The target is a KilA-N domain-containing protein from Gammaproteobacteria, possibly one domain of a longer chain.

Target sequence: MSNNQTLTIADIAIKTDAEGRYCLNDLQRAATVGRNPRTVELHEFMRRPETQELVAELENTGNTRIKPVETKRGRNGGTFVAKELVYAYAMWISPAFHLKVIRA

What does its site offer a binder? Mostly nonpolar surface. Leu27, Ala30, Ala31, Val86, Tyr87, Ala90 and Ile93 lie on helices, with Leu7, Ile9, Val33 and Phe97 on loops beside them. Charge sits among them: Asp11, Arg35 and Lys83.

The binder is an 80-residue chain of three helices, and its third helix supplies most of the contacts.

Starting design: ESMEEFIEELEEFVEEILRVREENGGRLSSSERRRFLRQFRRFVRRFKRLRKRESDDDLYFAAFALLIIALILINDGANQ

Both structures and outcomes here are computed, not measured. Each round tests a change on the running best, which is replaced only when the variant is predicted to be better.

## Round 1: position 44

Problem: Explain how isoleucine in place of Val44 changes predicted binding to the target.

Solution: It leaves predicted binding as is, so the running best keeps valine. On helix 2, Val44 only grazes the target's Ala10, while Ile44 rests against Ile9. Both side chains are nonpolar, and the slightly larger one probably adds little at this edge.

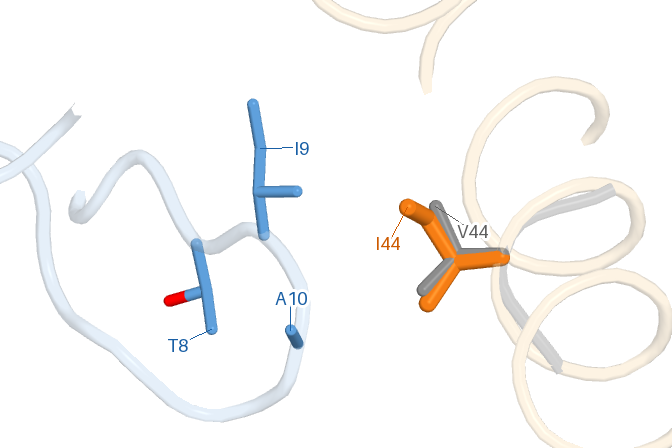
Isoleucine in place of Val44 (old side chain gray, new one orange), near the target's Thr8, Ile9 and Ala10 in blue. Only one of the repeated predictions is pictured each time, with dashes for its possible hydrogen bonds; some don't hold up in repeat predictions, and the text doesn't count them.

## Round 2: positions 40 and 51

Problem: I wonder if you could help me understand the effect of alanine in place of Phe40, together with methionine in place of Arg51, on how well the binder is predicted to recognise the target.

Solution: Recognition looks essentially the same in the prediction, and neither change is kept. Both sit on helix 2. Phe40 brushes Thr8 and Ile9, and Ala40 has no steady contact. Met51 still touches the target's Val33, and its backbone still hydrogen-bonds to Arg35. That bond comes from the backbone, which may be why the new side chain is tolerated.

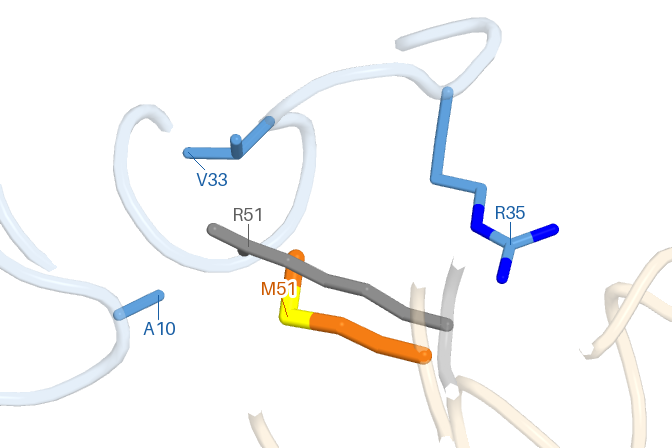
Methionine in place of Arg51, with the target's Ala10, Val33 and Arg35.

## Round 3: positions 60 and 72

Problem: Is this binder improved by asparagine in place of Tyr60 and glutamine in place of Ile72?

Solution: It appears not; predicted binding worsens by a wide margin, and the running best stands. On helix 3, Tyr60 hydrogen-bonds to the backbone of the target's Ala31 and lies against Ala31 and Arg35. Ile72 meets Tyr22, Val86 and Tyr87. The variant has no reliable modelled placement, so its new contacts are unknown. Two polar side chains probably suit these largely nonpolar contacts poorly, but the pair cannot be separated.

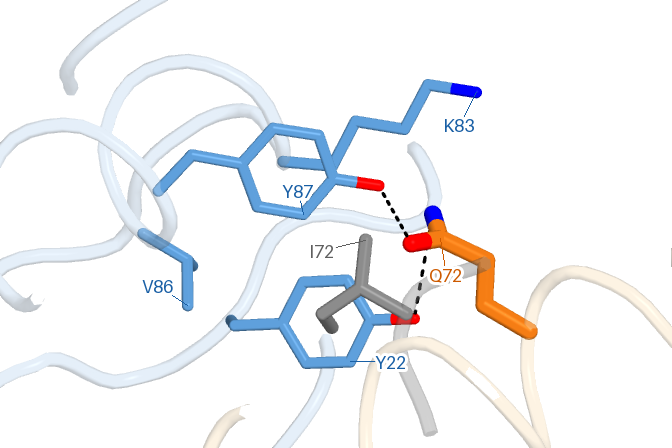
Glutamine in place of Ile72, with the target's Tyr22, Lys83, Val86 and Tyr87.

## Round 4: position 65

Problem: Consider valine in place of Ala65. Does it raise, lower, or preserve predicted binding to the target?

Solution: Lowers it, and strongly, so alanine stays. Ala65, on helix 3, sits against the target's Ala90. The model cannot place the variant with confidence. Valine is just as nonpolar but bulkier, so a shortage of room is the likely reason.

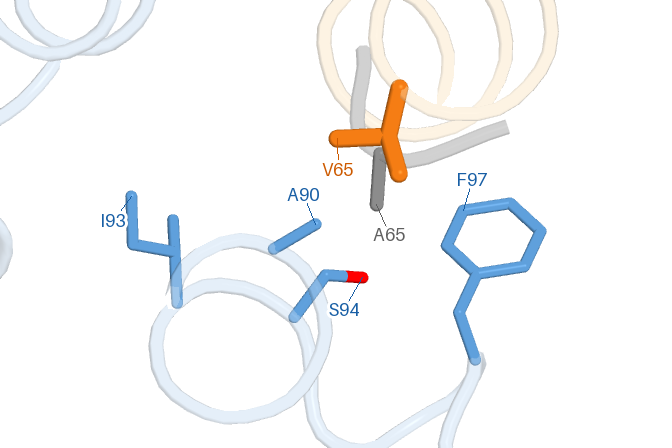
Valine in place of Ala65, with the target's Ala90, Ile93, Ser94 and Phe97.

## Round 5: position 61

Problem: Gain, loss or no change in predicted binding from tryptophan in place of Phe61?

Solution: No change, and phenylalanine remains. On helix 3, Phe61 touches the target's Ala31 and Val40; Trp61 touches both, plus Arg35 and Ile93. Nearby, the binder's Glu11 and Ala62 gain contact with Phe97 while Ile69 loses it. One large aromatic stands in for another, and the extra contacts bring no predicted benefit.

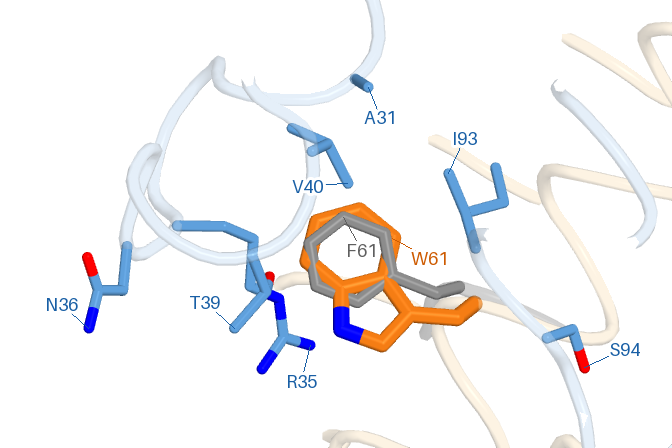
Tryptophan in place of Phe61, with the target's Ala31, Arg35, Asn36, Thr39, Val40, Ile93 and Ser94.

## Round 6: positions 14 and 68

Problem: What happens to predicted binding in the variant with glutamine in place of Val14 and valine in place of Ile68?

Solution: It likely goes down, and far, so both changes are dropped. Val14, on helix 1, has no steady contact with the target; Ile68, on helix 3, rests on Leu27. The variant's pose is too uncertain to read. Valine is smaller than isoleucine and may fill the space near Leu27 less well, yet Gln14 could equally be responsible.

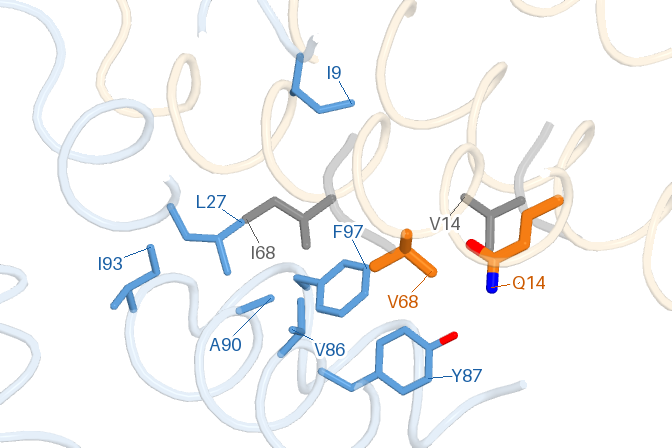
Glutamine in place of Val14 and valine in place of Ile68, with the target's Ile9, Leu27, Val86, Tyr87, Ala90, Ile93 and Phe97.

## Round 7: positions 65 and 68

Problem: Explain how phenylalanine in place of Ala65, with lysine in place of Ile68, changes predicted binding to the target.

Solution: It erodes predicted binding severely, and the running best is unchanged. Ala65 and Ile68 touch the target's Ala90 and Leu27, and no trustworthy pose shows what replaces those contacts. A bulky ring and a positive charge both look ill-suited to small, nonpolar neighbors, though their shares of the loss are unknown.

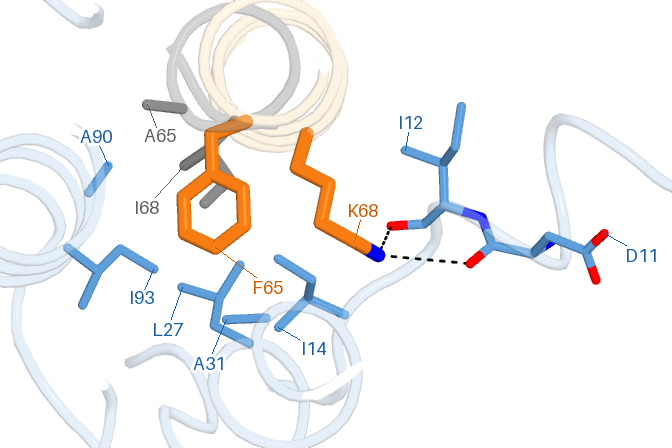
Phenylalanine in place of Ala65 and lysine in place of Ile68, with the target's Asp11, Ile12, Ile14, Leu27, Ala31, Ala90 and Ile93.

## Round 8: position 54

Problem: I wonder if you could help me understand the effect of arginine in place of Glu54 on how well the binder is predicted to recognise the target.

Solution: Recognition suffers in the prediction, and glutamate is retained. Glu54 lies in the loop before helix 3, where its backbone hydrogen-bonds to the target's Arg35. The variant's own contacts are unresolved. A likely reason is charge: the change swaps a negative side chain near Arg35 for a positive one.

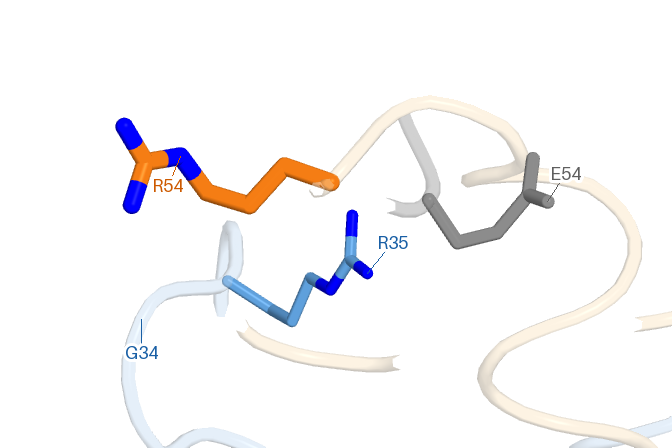
Arginine in place of Glu54, laid onto the earlier design's pose, with the target's Gly34 and Arg35.

## Round 9: positions 54 and 75

Problem: Is this binder improved by leucine in place of Glu54 and histidine in place of Asn75?

Solution: It appears not; predicted binding worsens greatly, and neither change survives. Glu54 has its backbone bond to Arg35. Asn75, near the end of helix 3, touches the target's Leu7 and hydrogen-bonds to Tyr22. With no dependable pose for the variant, the cause stays open; losing the negative charge near Arg35 may contribute.

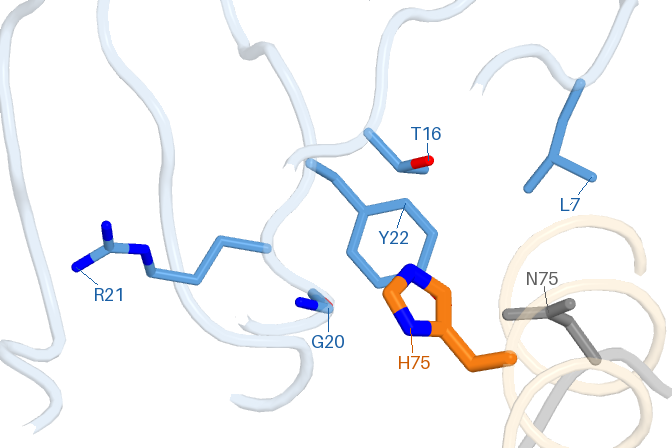
Histidine in place of Asn75, laid onto the earlier design's pose, with the target's Leu7, Thr16, Gly20, Arg21 and Tyr22.

## Round 10: position 61

Problem: Consider isoleucine in place of Phe61. Does it raise, lower, or preserve predicted binding to the target?

Solution: Lowers it, so phenylalanine stays. Ile61 trades the target's Ala31 and Val40 for Ile93 and Ser94. Elsewhere, Arg51 loses Val33 and Asn75 loses its bond to Tyr22, although Tyr60 gains one to the backbone of Ala30 and Ile68 reaches Ile9. The smaller, non-aromatic side chain probably covers this area less well.

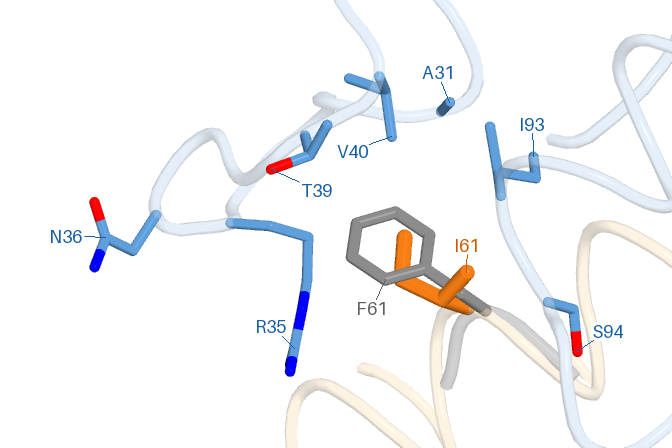
Isoleucine in place of Phe61, with the target's Ala31, Arg35, Asn36, Thr39, Val40, Ile93 and Ser94.

## Round 11: position 14

Problem: Gain, loss or no change in predicted binding from methionine in place of Val14?

Solution: Loss, and a large one; valine is kept. Val14 makes no steady contact with the target, and the variant has no clear pose, so the contacts do not explain the result.

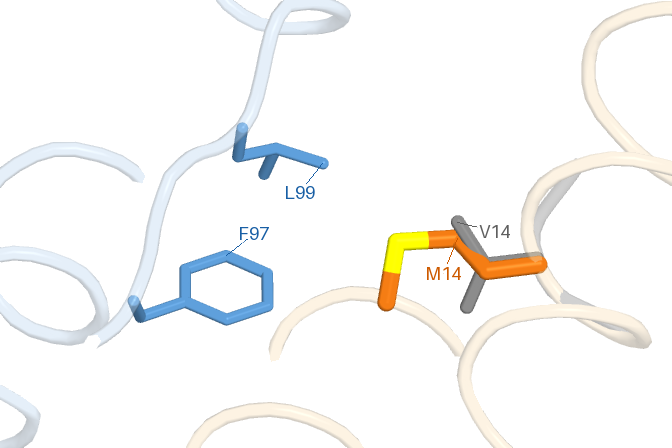
Methionine in place of Val14, laid onto the earlier design's pose, with the target's Phe97 and Leu99.

## Round 12: position 72

Problem: What happens to predicted binding in the variant with valine in place of Ile72?

Solution: It likely goes up, and Val72 is carried forward in a new running best. Val72 touches the same target residues as Ile72 did: Tyr22, Val86 and Tyr87. The one other shift, the binder's Arg21 coming close to the like-charged Lys83, hardly looks helpful. The contacts leave the gain unexplained.

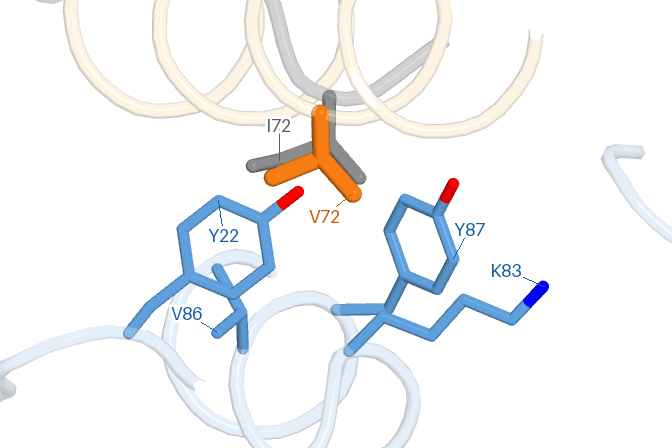
Valine in place of Ile72, with the target's Tyr22, Lys83, Val86 and Tyr87.

## Round 13: position 57

Problem: Explain how glutamate in place of Asp57 changes predicted binding to the target.

Solution: It leaves predicted binding as is, and aspartate stays in the running best. At the start of helix 3, either residue forms a salt bridge with the target's Arg35. The shared negative charge probably matters more than side-chain length.

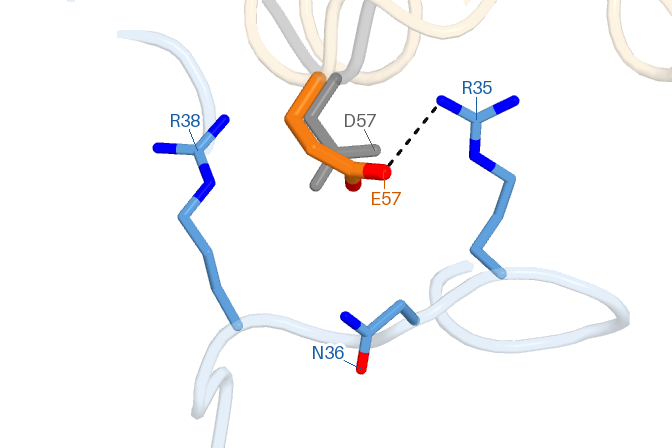
Glutamate in place of Asp57, with the target's Arg35, Asn36 and Arg38.

## Round 14: positions 18 and 37

Problem: I wonder if you could help me understand the effect of methionine in place of Leu18, with valine in place of Leu37, on how well the binder is predicted to recognise the target.

Solution: Recognition improves in the prediction, and both changes join the running best. Position 18, on helix 1, has no steady target contact before or after. On helix 2, Val37 now meets the target's Leu7, as does Phe40, while Leu67 reaches Ile9 and Leu71 reaches Ile14. This added nonpolar contact may help, but the two changes were not tested apart.

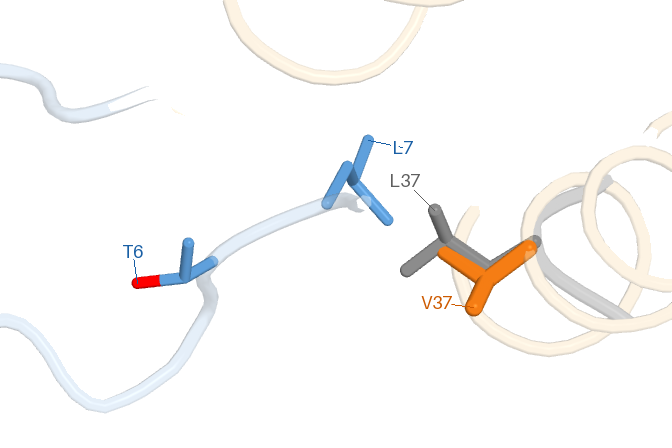
Valine in place of Leu37, with the target's Thr6 and Leu7.

## Round 15: positions 48 and 60

Problem: Is this binder improved by isoleucine in place of Lys48 and arginine in place of Tyr60?

Solution: It appears not; predicted binding worsens sharply, and both changes are discarded. Lys48, on helix 2, loses its salt bridge with the target's Asp11, and Ile48 touches Ala10 instead. Arg60 loses the bond to the backbone of Ala31 and brings like charge close to Arg35. Glu54's backbone bond to Arg35 goes too, as do Phe61's contacts with Ala31 and Ile93. Charge is a plausible culprit at both positions.

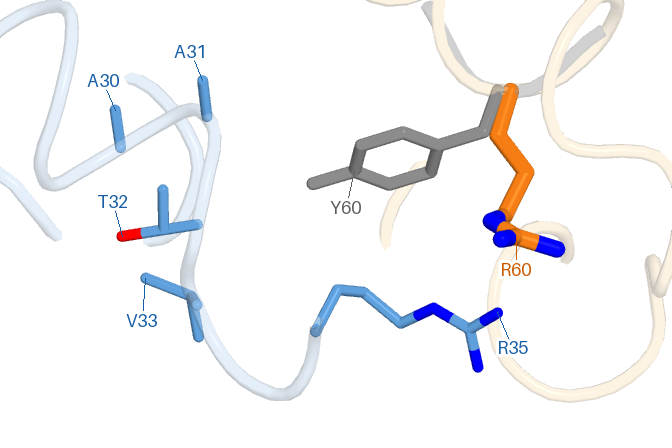
Arginine in place of Tyr60, with the target's Ala30, Ala31, Thr32, Val33 and Arg35.

## Round 16: positions 60 and 68

Problem: Consider phenylalanine in place of Tyr60 and lysine in place of Ile68. Does the pair raise, lower, or preserve predicted binding to the target?

Solution: Lowers it, by a large amount, so the running best holds. Phe60 keeps the ring but lacks the hydroxyl, so it cannot make Tyr60's side-chain bond to Ala31. Lys68 puts charge where Ile68 touches the target's Leu27 and Ala90. Either could hurt, and the uncertain pose does not say which does.

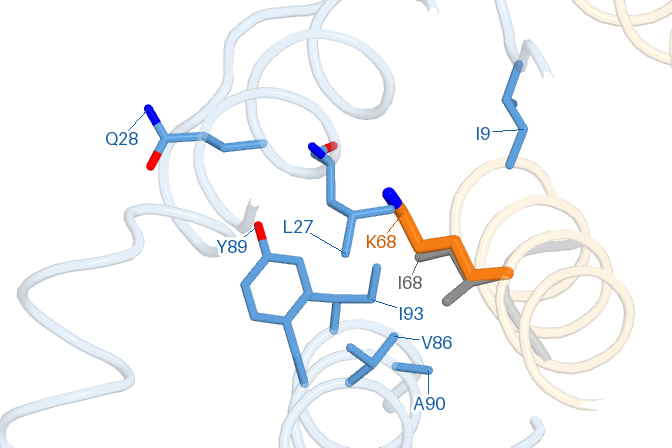
Lysine in place of Ile68, laid onto the earlier design's pose, with the target's Ile9, Leu27, Gln28, Val86, Tyr89, Ala90 and Ile93.

## Round 17: positions 21 and 64

Problem: Gain, loss or no change in predicted binding from tyrosine in place of Arg21 and lysine in place of Phe64?

Solution: Loss, and a heavy one; neither change is kept. On helix 1, Tyr21 merely skims Lys83, the like-charged neighbor of Arg21. On helix 3, Phe64 lies against the target's Ile9, Ala30, Ala31 and Ile93. Lys64 keeps only Ile9 and Ala30 of these, while hydrogen-bonding to the backbones of Ala30 and Ala31. Those new bonds probably do not repay the lost nonpolar contact, though Tyr21 may also play a part.

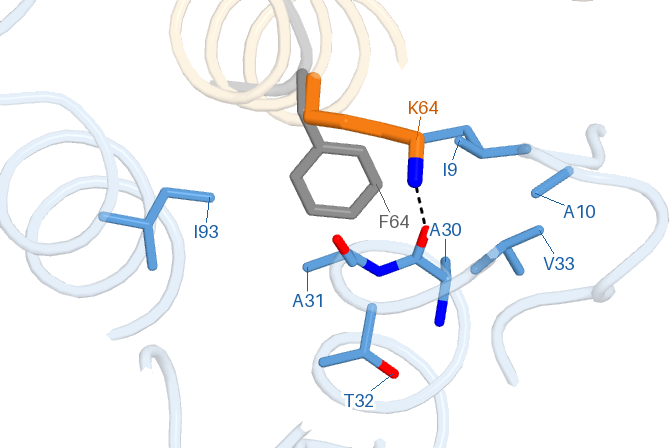
Lysine in place of Phe64, with the target's Ile9, Ala10, Ala30, Ala31, Thr32, Val33 and Ile93.

## Round 18: positions 61 and 62

Problem: What happens to predicted binding in the variant with lysine in place of Phe61 and glutamine in place of Ala62?

Solution: It likely goes up, and both changes enter the running best. Phe61 gives up the target's Ala31, Val40 and Ile93; Lys61 touches Pro37 and hydrogen-bonds to the backbone of Arg38. Gln62 swaps contact with Phe97 for a light touch on Ser94 and Ala96. Asp57 and Tyr60 also reach Pro37, and Arg51's backbone bonds to Arg35. Polar side chains may suit this rim, but the credit cannot be divided.

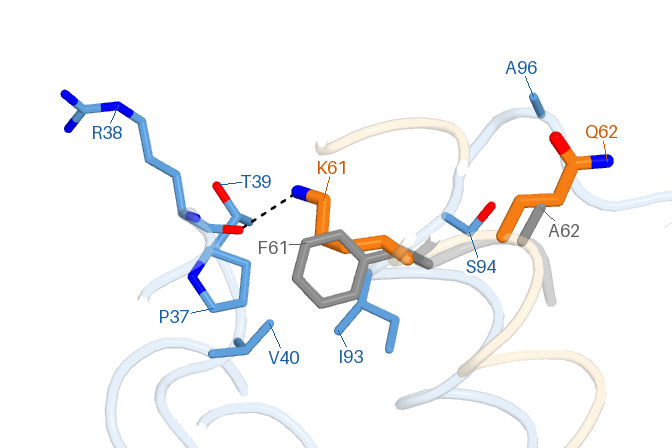
Lysine in place of Phe61 and glutamine in place of Ala62, with the target's Pro37, Arg38, Thr39, Val40, Ile93, Ser94 and Ala96.

## Round 19: position 41

Problem: Explain how glutamine in place of Arg41 changes predicted binding to the target.

Solution: It leaves predicted binding as is, and arginine stays. On helix 2, Arg41 has a marginal contact with the target's Thr6, and Gln41 has an equally marginal one with Gln5. With so little at stake, the side chain's charge probably counts for little here.

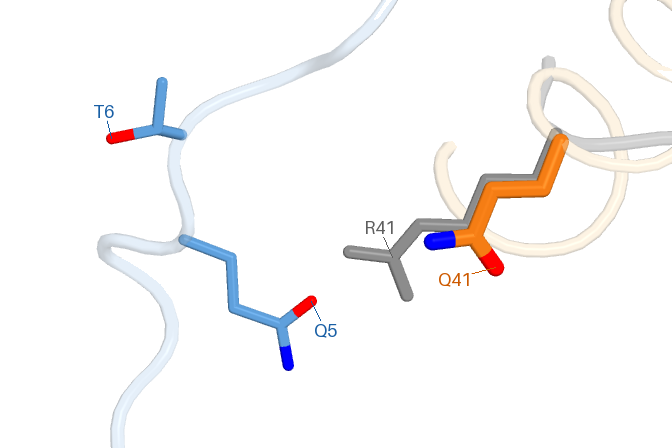
Glutamine in place of Arg41, with the target's Gln5 and Thr6.

## What this target wants

The overall best is the running best from round 18, carrying Met18, Val37, Lys61, Gln62 and Val72. It is predicted to be far better than the start.

Final design: ESMEEFIEELEEFVEEIMRVREENGGRLSSSERRRFVRQFRRFVRRFKRLRKRESDDDLYKQAFALLIIALVLINDGANQ

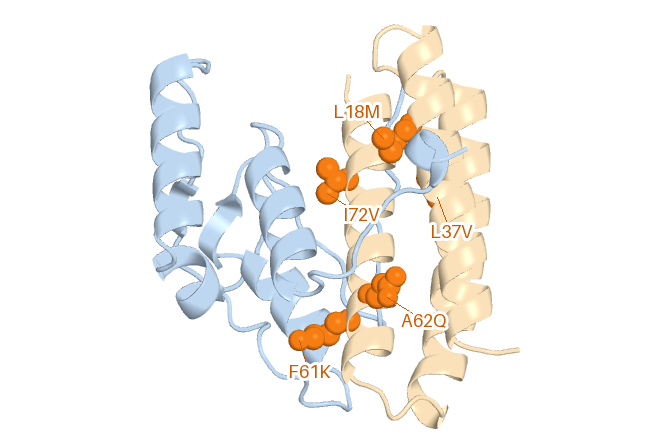
The whole final complex, target pale blue and binder pale orange, with the side chains that differ from the start as orange spheres.

What do the predictions favor? First, a nonpolar face on helix 3. Phe64, Ile68 and Ile69 cover the target's Ile9, Leu27, Ala30, Ala31, Tyr87, Ala90 and Ile93. Lysine at 64 or 68 always accompanies a large predicted loss, though never as a lone change. Position 65 wants small alanine: valine alone is strongly disfavored. Position 72 prefers valine to isoleucine, while glutamine fails there alongside a second change.

Second, Tyr60, which pairs a ring with a hydrogen bond to Ala31's backbone. Asparagine, arginine and phenylalanine all coincide with large losses, each with a partner change.

Third, charge that complements the target's. Asp57 faces Arg35, and glutamate serves equally well. Glu54 is best left negative, and positive charge near Arg35 is best avoided. Lys48 pairs with Asp11 and Asp76 with Lys83, but Lys48 was never changed alone and Asp76 never at all.

The rim is more forgiving. Position 61 accepts tryptophan, does worse with isoleucine, and does better with lysine when Gln62 comes too. Positions 41 and 44 tolerate their swaps. Val14 is the caution: methionine alone costs a great deal in the prediction, for reasons the contacts do not show.